Side-chain swaps in a minibinder against Replication factor A protein 3

The target is Replication factor A protein 3 from Plasmodiidae.

Target sequence: MDNMDEENNYNFHESNEVNYNEEFAQIKVGQLISEKYLADFINKDIFFIGEIMNIEGNVINVKSVNGNYVDCILKDNNFNTDSKYIGIKGIVSDDLKIIETRGIVLLQDINFEIVNDYINISMENKDSEVFIPSY

Starting binder sequence: VNKKERERFNASMIIVIILLSQAKSKEEFQKIFEKEIKKLLKKFKAPKLKKTIKEFSDYNKELFERVYIQ

Predicted complex (target, then binder):
Amino acid sequence: MDNMDEENNYNFHESNEVNYNEEFAQIKVGQLISEKYLADFINKDIFFIGEIMNIEGNVINVKSVNGNYVDCILKDNNFNTDSKYIGIKGIVSDDLKIIETRGIVLLQDINFEIVNDYINISMENKDSEVFIPSY
Amino acid sequence: VNKKERERFNASMIIVIILLSQAKSKEEFQKIFEKEIKKLLKKFKAPKLKKTIKEFSDYNKELFERVYIQ
Repeated sequence: MDNMDEENNYNFHESNEVNYNEEFAQIKVGQLISEKYLADFINKDIFFIGEIMNIEGNVINVKSVNGNYVDCILKDNNFNTDSKYIGIKGIVSDDLKIIETRGIVLLQDINFEIVNDYINISMENKDSEVFIPSY
Repeated sequence: VNKKERERFNASMIIVIILLSQAKSKEEFQKIFEKEIKKLLKKFKAPKLKKTIKEFSDYNKELFERVYIQ
């Protein structure tokens, strides 16, 4: 199935410049986390990957890589997509929702097991500069 | 690593994980892993990372083994 849609920065394609960096050049991107760690990141920038389950206005219900559900508040009140998966650049609210701040990435064919394993390894080793660079 | 460099590292690492998660075979996963992690380490010219290259190698091996050995 050909679901390629280039318009909203969800395609990671290299061109004649530093294109993947240019896609993120003006964007503050926080730690990639799952819903398991939301409470640890309240009011902090994060990146969240999940499966789109429902879209109502600017609120989407997203199934995390662990299979739990998180509500995400987008800037776009008319959001609609054919994509099954999404990456959200946002901040964690006090009630453990994700408030989009810097856009989204529409994704395809995401293996949740791989993403989840990376997240857990990175959190288990957060003192290492490899996964969570320190100041 | 200042805040801006951390954010760029996060962005680069997120891209790598997305690419890995889209791999369709063990061979494709391994090729992406070796290629993209090597690029990331070169891009973030961190002299202190020589000290942690073994840690990085161990973590990458752990990720690979969790996904494709089990």

All structures and binding changes described here are a computational model's predictions, and none has been measured.

1. Does S21->L, in the binder's first helix, leave its affinity intact? Prediction: No, affinity drops sharply. In the starting design, S21 lies against target N111 and I114, and its backbone hydrogen-bonds to that of N111. With leucine, the binder cannot be placed reliably on the target. Backbones this close probably leave too little room for the larger side chain. The starting design remains the current lead.

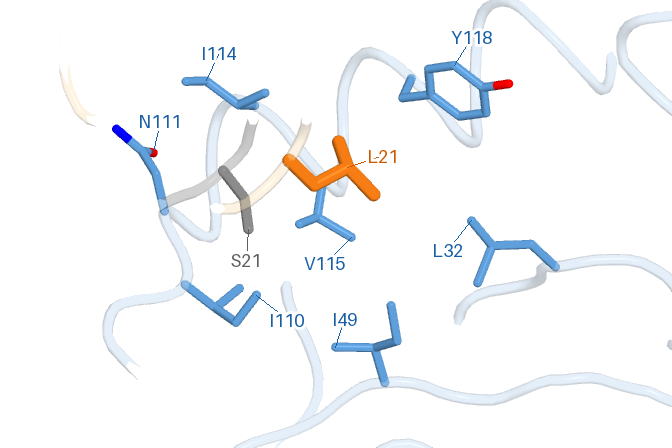
S21->L is shown with target I110, N111, I114 and V115, the old side chain in gray, the new one in orange and target residues in blue. Only one of the repeated predictions is pictured each time, with dashes for its possible hydrogen bonds; the discussion ignores those that don't recur across predictions.

2. Is R66->P, in the binder's third helix, a neutral change as far as binding goes? Prediction: No, it is highly detrimental. R66 only grazes target E113, D117 and I121, yet the variant has no dependable bound arrangement. Proline lacks the backbone hydrogen donor that a helix needs, so a distorted helix is a likelier cause than the loss of those faint contacts. The swap is dropped.

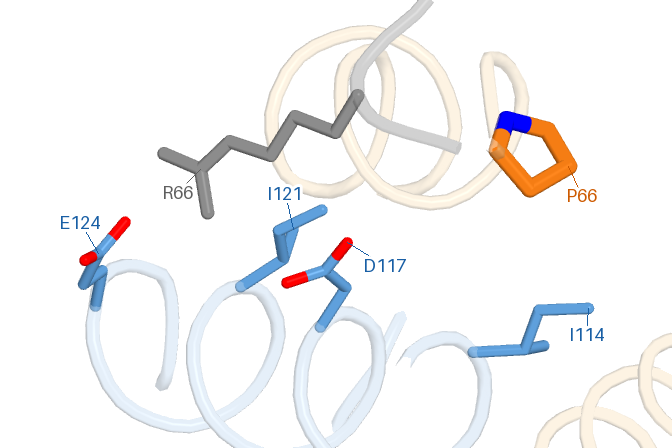
R66->P is shown with target I114, D117, I121 and E124, the variant overlaid on the earlier design's pose.

3. Would the N60->L variant bind the target more weakly than the current lead, or more strongly? Prediction: More strongly, most likely. Neither residue at this third-helix position keeps a consistent hold on the target. The binder shifts, its K3 leaving target Y135 and its A11 leaving target F24, so the contacts do not explain the gain. Leucine favors helices more than asparagine does and may steady the binder's fold. This variant becomes the current lead.

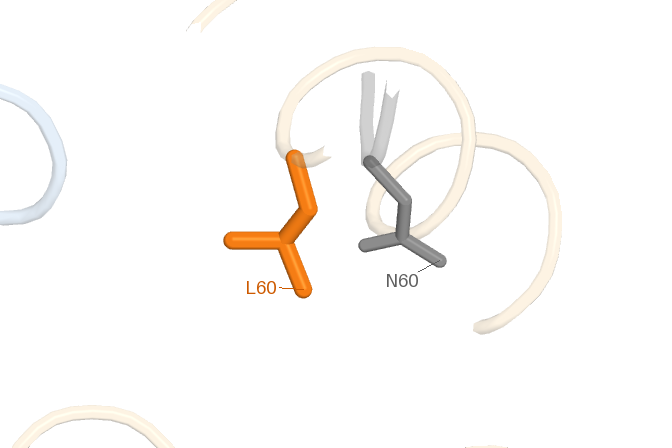
N60->L is shown with the old binder overlaid on the new pose and no target residue near enough to draw.

4. Does S21->A reduce the binder's affinity for the target? Prediction: No, affinity seems steady. Alanine keeps the backbone hydrogen bond to target N111 and nestles against target I110 and I114. Elsewhere, binder Y59 trades contact with target F131 for a hydrogen bond to target D117. The serine hydroxyl appears dispensable, with small size mattering more. The current lead keeps S21.

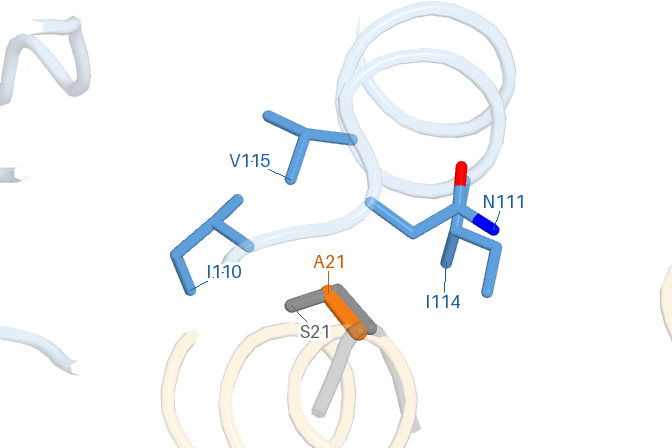
S21->A is shown with target I110, N111, I114 and V115.

5. Is binding to the target diminished in the L63->I variant? Prediction: No, it is undiminished. Both side chains rest against target D117 from the third helix, although binder Y59 loses touch with target F131. Leucine and isoleucine share their size and nonpolar character, which may be all this contact requires. The swap is not kept.

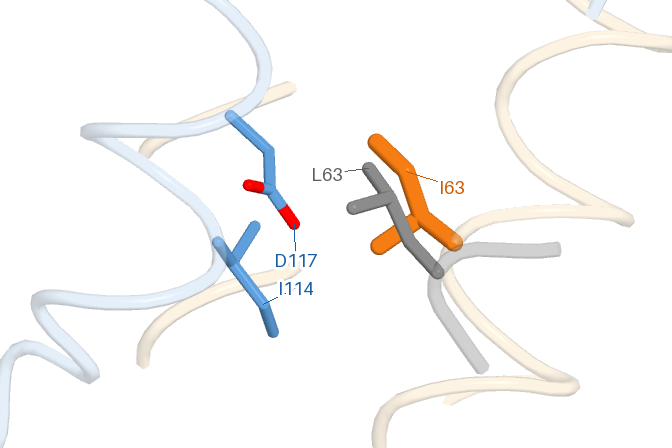
L63->I is shown with target I114 and D117.

6. Does L19->R, in the first helix, leave the binder's affinity intact? Prediction: Yes, affinity is intact. L19 has no lasting partner on the target, whereas the longer arginine reaches target E17. Despite their opposite charges, the two touch without forming a salt bridge, and binder T52 parts from target V130. The added contact seems to be worth little, and L19 stays.

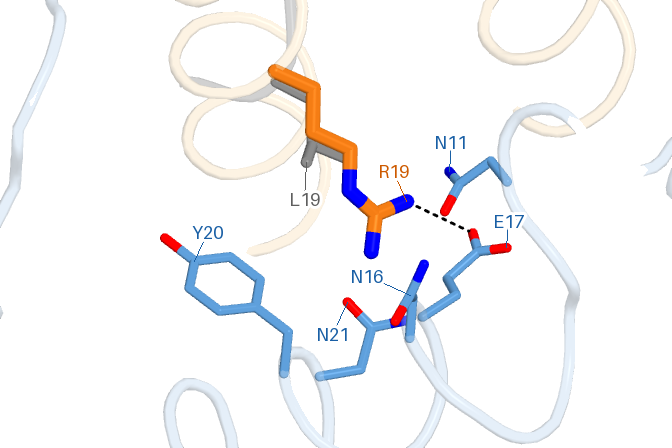
L19->R is shown with target N16, E17, Y20 and N21.

7. Is Y59->F, in the binder's third helix, neutral for binding? Prediction: No, it is beneficial. Tyrosine lies against target I121 and F131, and phenylalanine keeps both while adding target D117 and Y118. Binder K3 and A11 also regain target Y135 and F24, respectively. Shedding the hydroxyl, which is costly to bury, plausibly lets the ring settle further into this largely nonpolar patch. The swap joins N60->L in the current lead.

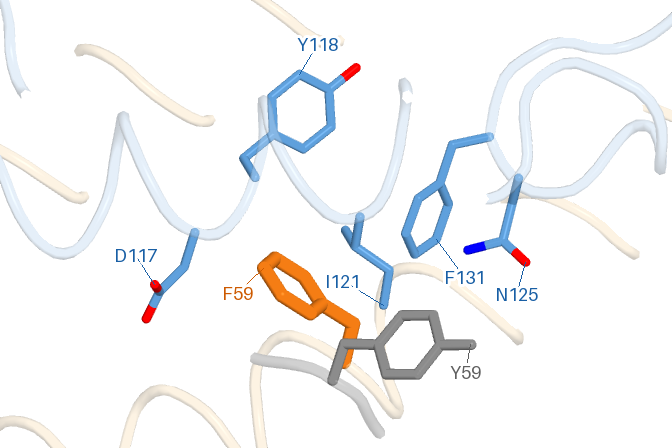
Y59->F is shown with target D117, Y118, I121, N125 and F131.

8. Would the T52->L variant bind more weakly than the current lead, or more strongly? Prediction: More strongly, most likely. In the third helix, threonine touches target F131, while leucine meets target E129 and V130 as the binder shifts. Binder R6 gains a hydrogen bond to the backbone of target V130, and binder M13 also closes on that valine. Binder I18 moves from target I49 to F47, and some contacts lapse, including binder N10's hydrogen bond to target G30. The larger nonpolar side chain may seat the binder better against the loop carrying target V130. The swap is carried into the current lead.

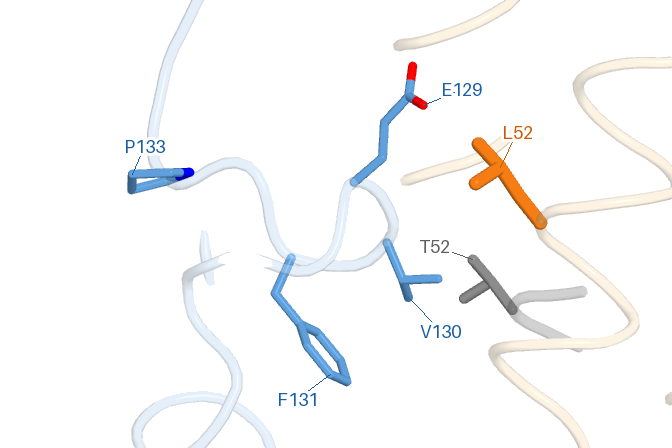
T52->L is shown with target E129, V130, F131 and P133.

9. Does E7->A, in the first helix, reduce the binder's affinity? Prediction: No, affinity seems steady. Glutamate leans on target K28, a contact that the short alanine gives up. Binder R8 picks up target A25, while binder I15 loses target N21. The pairing of opposite charges at position 7 apparently contributes little. The current lead is unchanged.

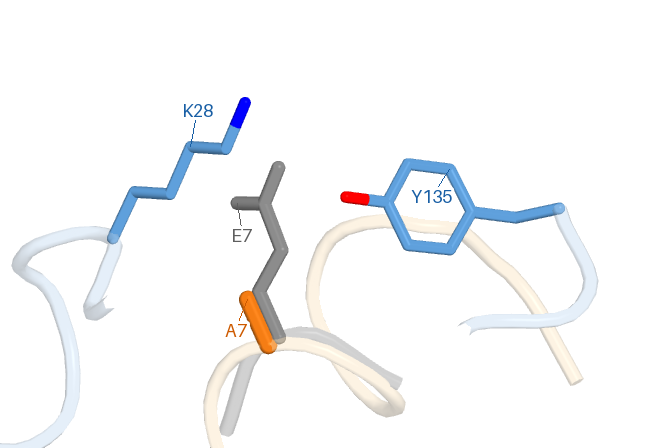
E7->A is shown with target K28 and Y135.

10. Is binding diminished in the S21->W variant? Prediction: Yes, greatly diminished. Serine sits against target I114 and shares a backbone hydrogen bond with target N111, but tryptophan yields no trustworthy model of the complex. Together with the leucine and alanine results, this suggests that bulk here forces the backbones apart. The swap is discarded.

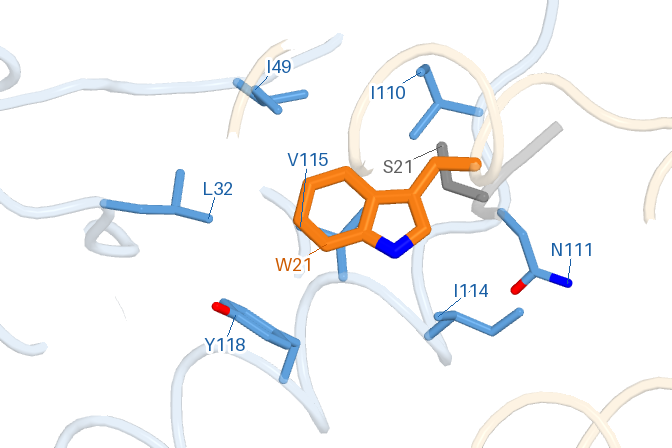
S21->W is shown with target L32, I49, I110, N111, I114, V115 and Y118.

11. Does V67->R, in the third helix, leave the binder's affinity intact? Prediction: Yes, affinity is intact. Valine touches target I114 and D117. Arginine stays against I114 and forms salt bridges with target E113 and D117, while binder K3 and L63 lose target Y135 and I121, respectively. A positive charge suits this acidic patch, but the lost contacts or the cost of stripping water from charged groups may cancel the benefit. V67 stays.

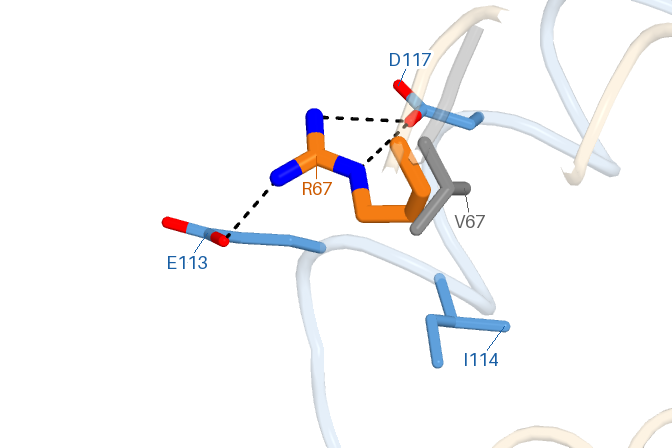
V67->R is shown with target E113, I114 and D117.

12. Is S21->A a neutral change now that the binder carries F59 and L52? Prediction: Yes, neutral. Alanine preserves serine's backbone bond to target N111 and its contact with target I114. Both it and binder Q22 also gain contact with target I110. Either small residue seems to fit in this pose as well, and the current lead retains serine.

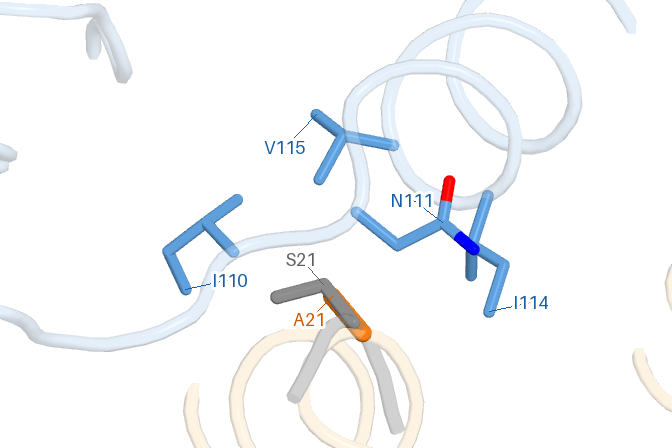
S21->A is shown beside target I110, N111, I114 and V115.

13. Would the R6->M variant bind more weakly than the current lead, or more strongly? Prediction: Probably neither; the two are roughly equal. From the first helix, arginine hydrogen-bonds to the backbone of target E129 and V130. Methionine cannot make those bonds and lies against target Y135 instead, while binder E55 loses target V130. Either the bonds add little or the new nonpolar contact makes up for them. R6 is retained.

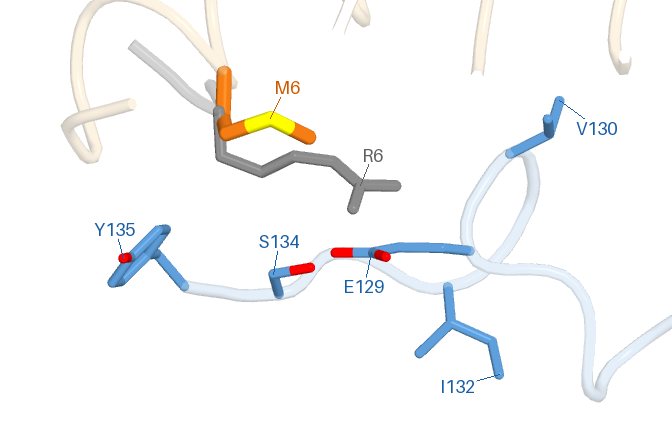
R6->M is shown with target E129, V130, I132, S134 and Y135.

14. Does N10->T, in the first helix, reduce the binder's affinity for the target? Prediction: No, affinity seems steady. Asparagine only brushes target V29, and threonine is similarly loose against target V29 and G30. Binder R6 gains a contact with target P133. Exchanging small polar residues probably matters little at so lightly engaged a position, and the swap is set aside.

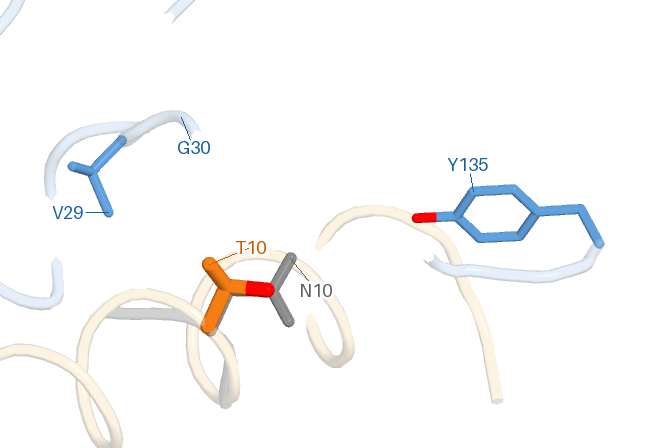
N10->T is shown with target V29, G30 and Y135.

15. Is binding to the target diminished in the E7->R variant? Prediction: No, it is undiminished. Arginine rests against target K28 as glutamate does, even though both partners are now positive. Long, flexible side chains may be able to touch while holding their charges apart. Since alanine is tolerated too, charge at binder position 7 seems unimportant. The current lead keeps E7.

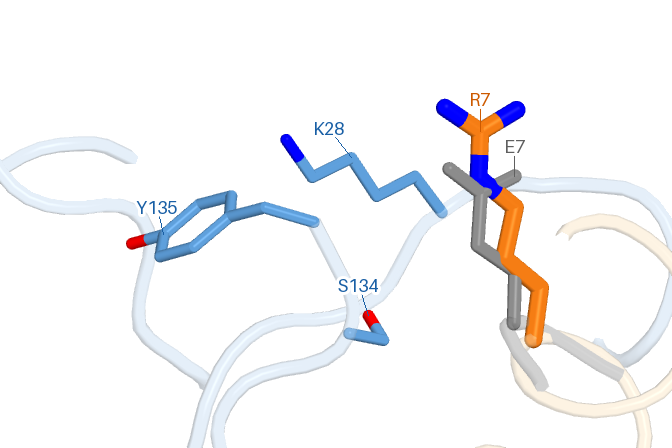
E7->R is shown with target K28, S134 and Y135.

16. Does I15->H, in the first helix, leave the binder's affinity intact? Prediction: Yes, affinity is intact. Isoleucine contacts target N21 and F24, whereas histidine lies against target Y20 and hydrogen-bonds to it. Binder A11 also gains target V29. The polar ring seems to exchange one set of contacts for another of similar worth. The swap is not carried forward.

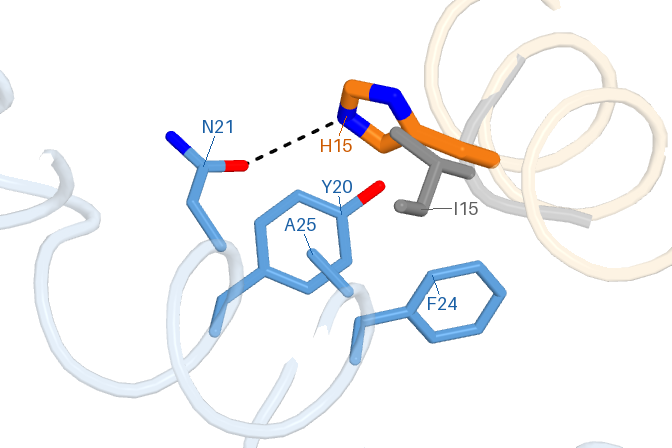
I15->H is shown with target Y20, N21, F24 and A25.

17. Is F59->I a neutral change as far as binding goes? Prediction: Yes, neutral. In the current lead, binder F59 meets target I121, N125, S128, V130 and F131. Isoleucine keeps V130 and F131 and adds target Y118, while binder K3 slips off target Y135. Given the earlier predicted gain on replacing tyrosine, nonpolar character may matter more here than an aromatic ring. F59 stays.

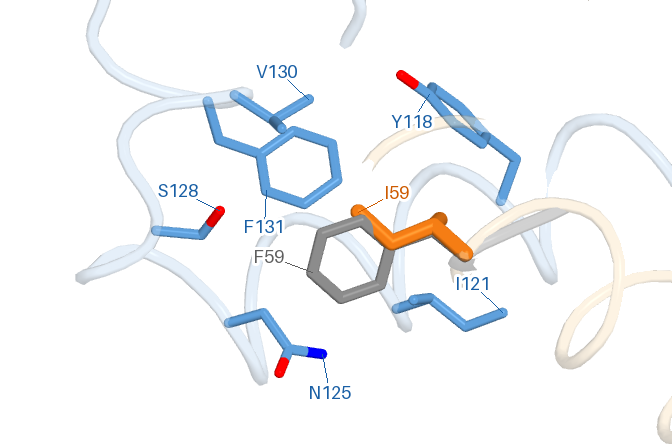
F59->I is shown with target Y118, I121, N125, S128, V130 and F131.

18. Would the M13->F variant bind more weakly than the current lead, or more strongly? Prediction: Probably neither; binding is roughly equal. Both side chains reach target V130 from the first helix. With phenylalanine, binder R6 and L52 lose their hold on that valine, and binder K48 loses its salt bridge to target E129. The ring seems acceptable as another nonpolar partner, though the contacts do not explain why those losses cost so little. M13 is kept.

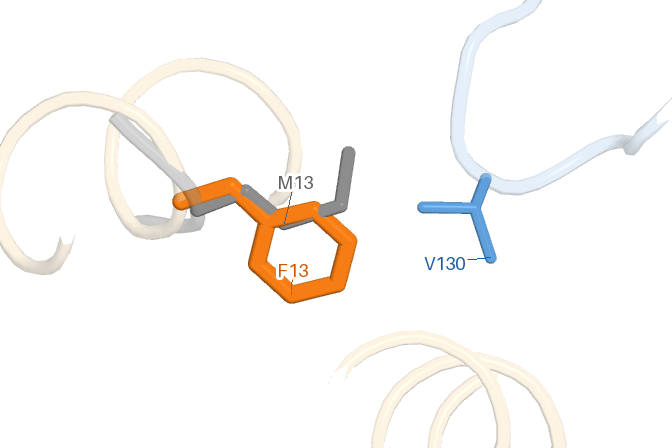
M13->F is shown with target V130.

The best design overall is the variant from step 8, which carries N60->L, Y59->F and T52->L, all in the third helix. It is predicted to bind far better than the starting design, and its interface is modelled with confidence.

Final binder sequence: VNKKERERFNASMIIVIILLSQAKSKEEFQKIFEKEIKKLLKKFKAPKLKKLIKEFSDFLKELFERVYIQ

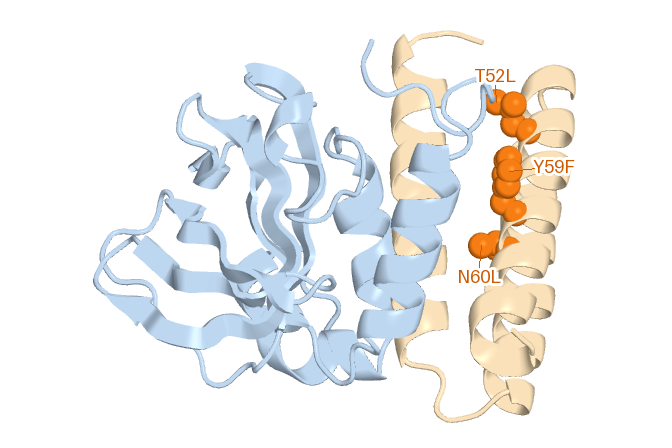
The whole final complex is shown with the target in pale blue, the binder in pale orange and the side chains that differ from the start as orange spheres.

The predictions favor a largely nonpolar face built from the binder's first and third helices. In the first, binder A11, I14, I15 and I18 cover the patch around target F24, V29, F47 and L107, while binder M13 and I17 meet target V130 and Y118. Binder S21 and Q22 hydrogen-bond to the target backbone at N111 and Q108. In the third, binder L52, F56, F59, L60, L63 and V67 line target I114, Y118 and I121 and the loop bearing V130 and F131. Several of these binder positions, including 14, 17, 18, 22 and 56, are never swapped, so their importance rests on modelled contacts alone.

For the binder's side chains, the predictions favor leucine over threonine at 52, leucine over asparagine at 60, phenylalanine or isoleucine at 59, and a small residue, serine or alanine, at 21. Positions 6, 7, 10, 13, 15, 19, 63 and 67 accept the swaps tried without predicted gain, even when new salt bridges form. The changes to avoid are bulk at 21 and proline at 66, where the third helix probably needs to stay regular.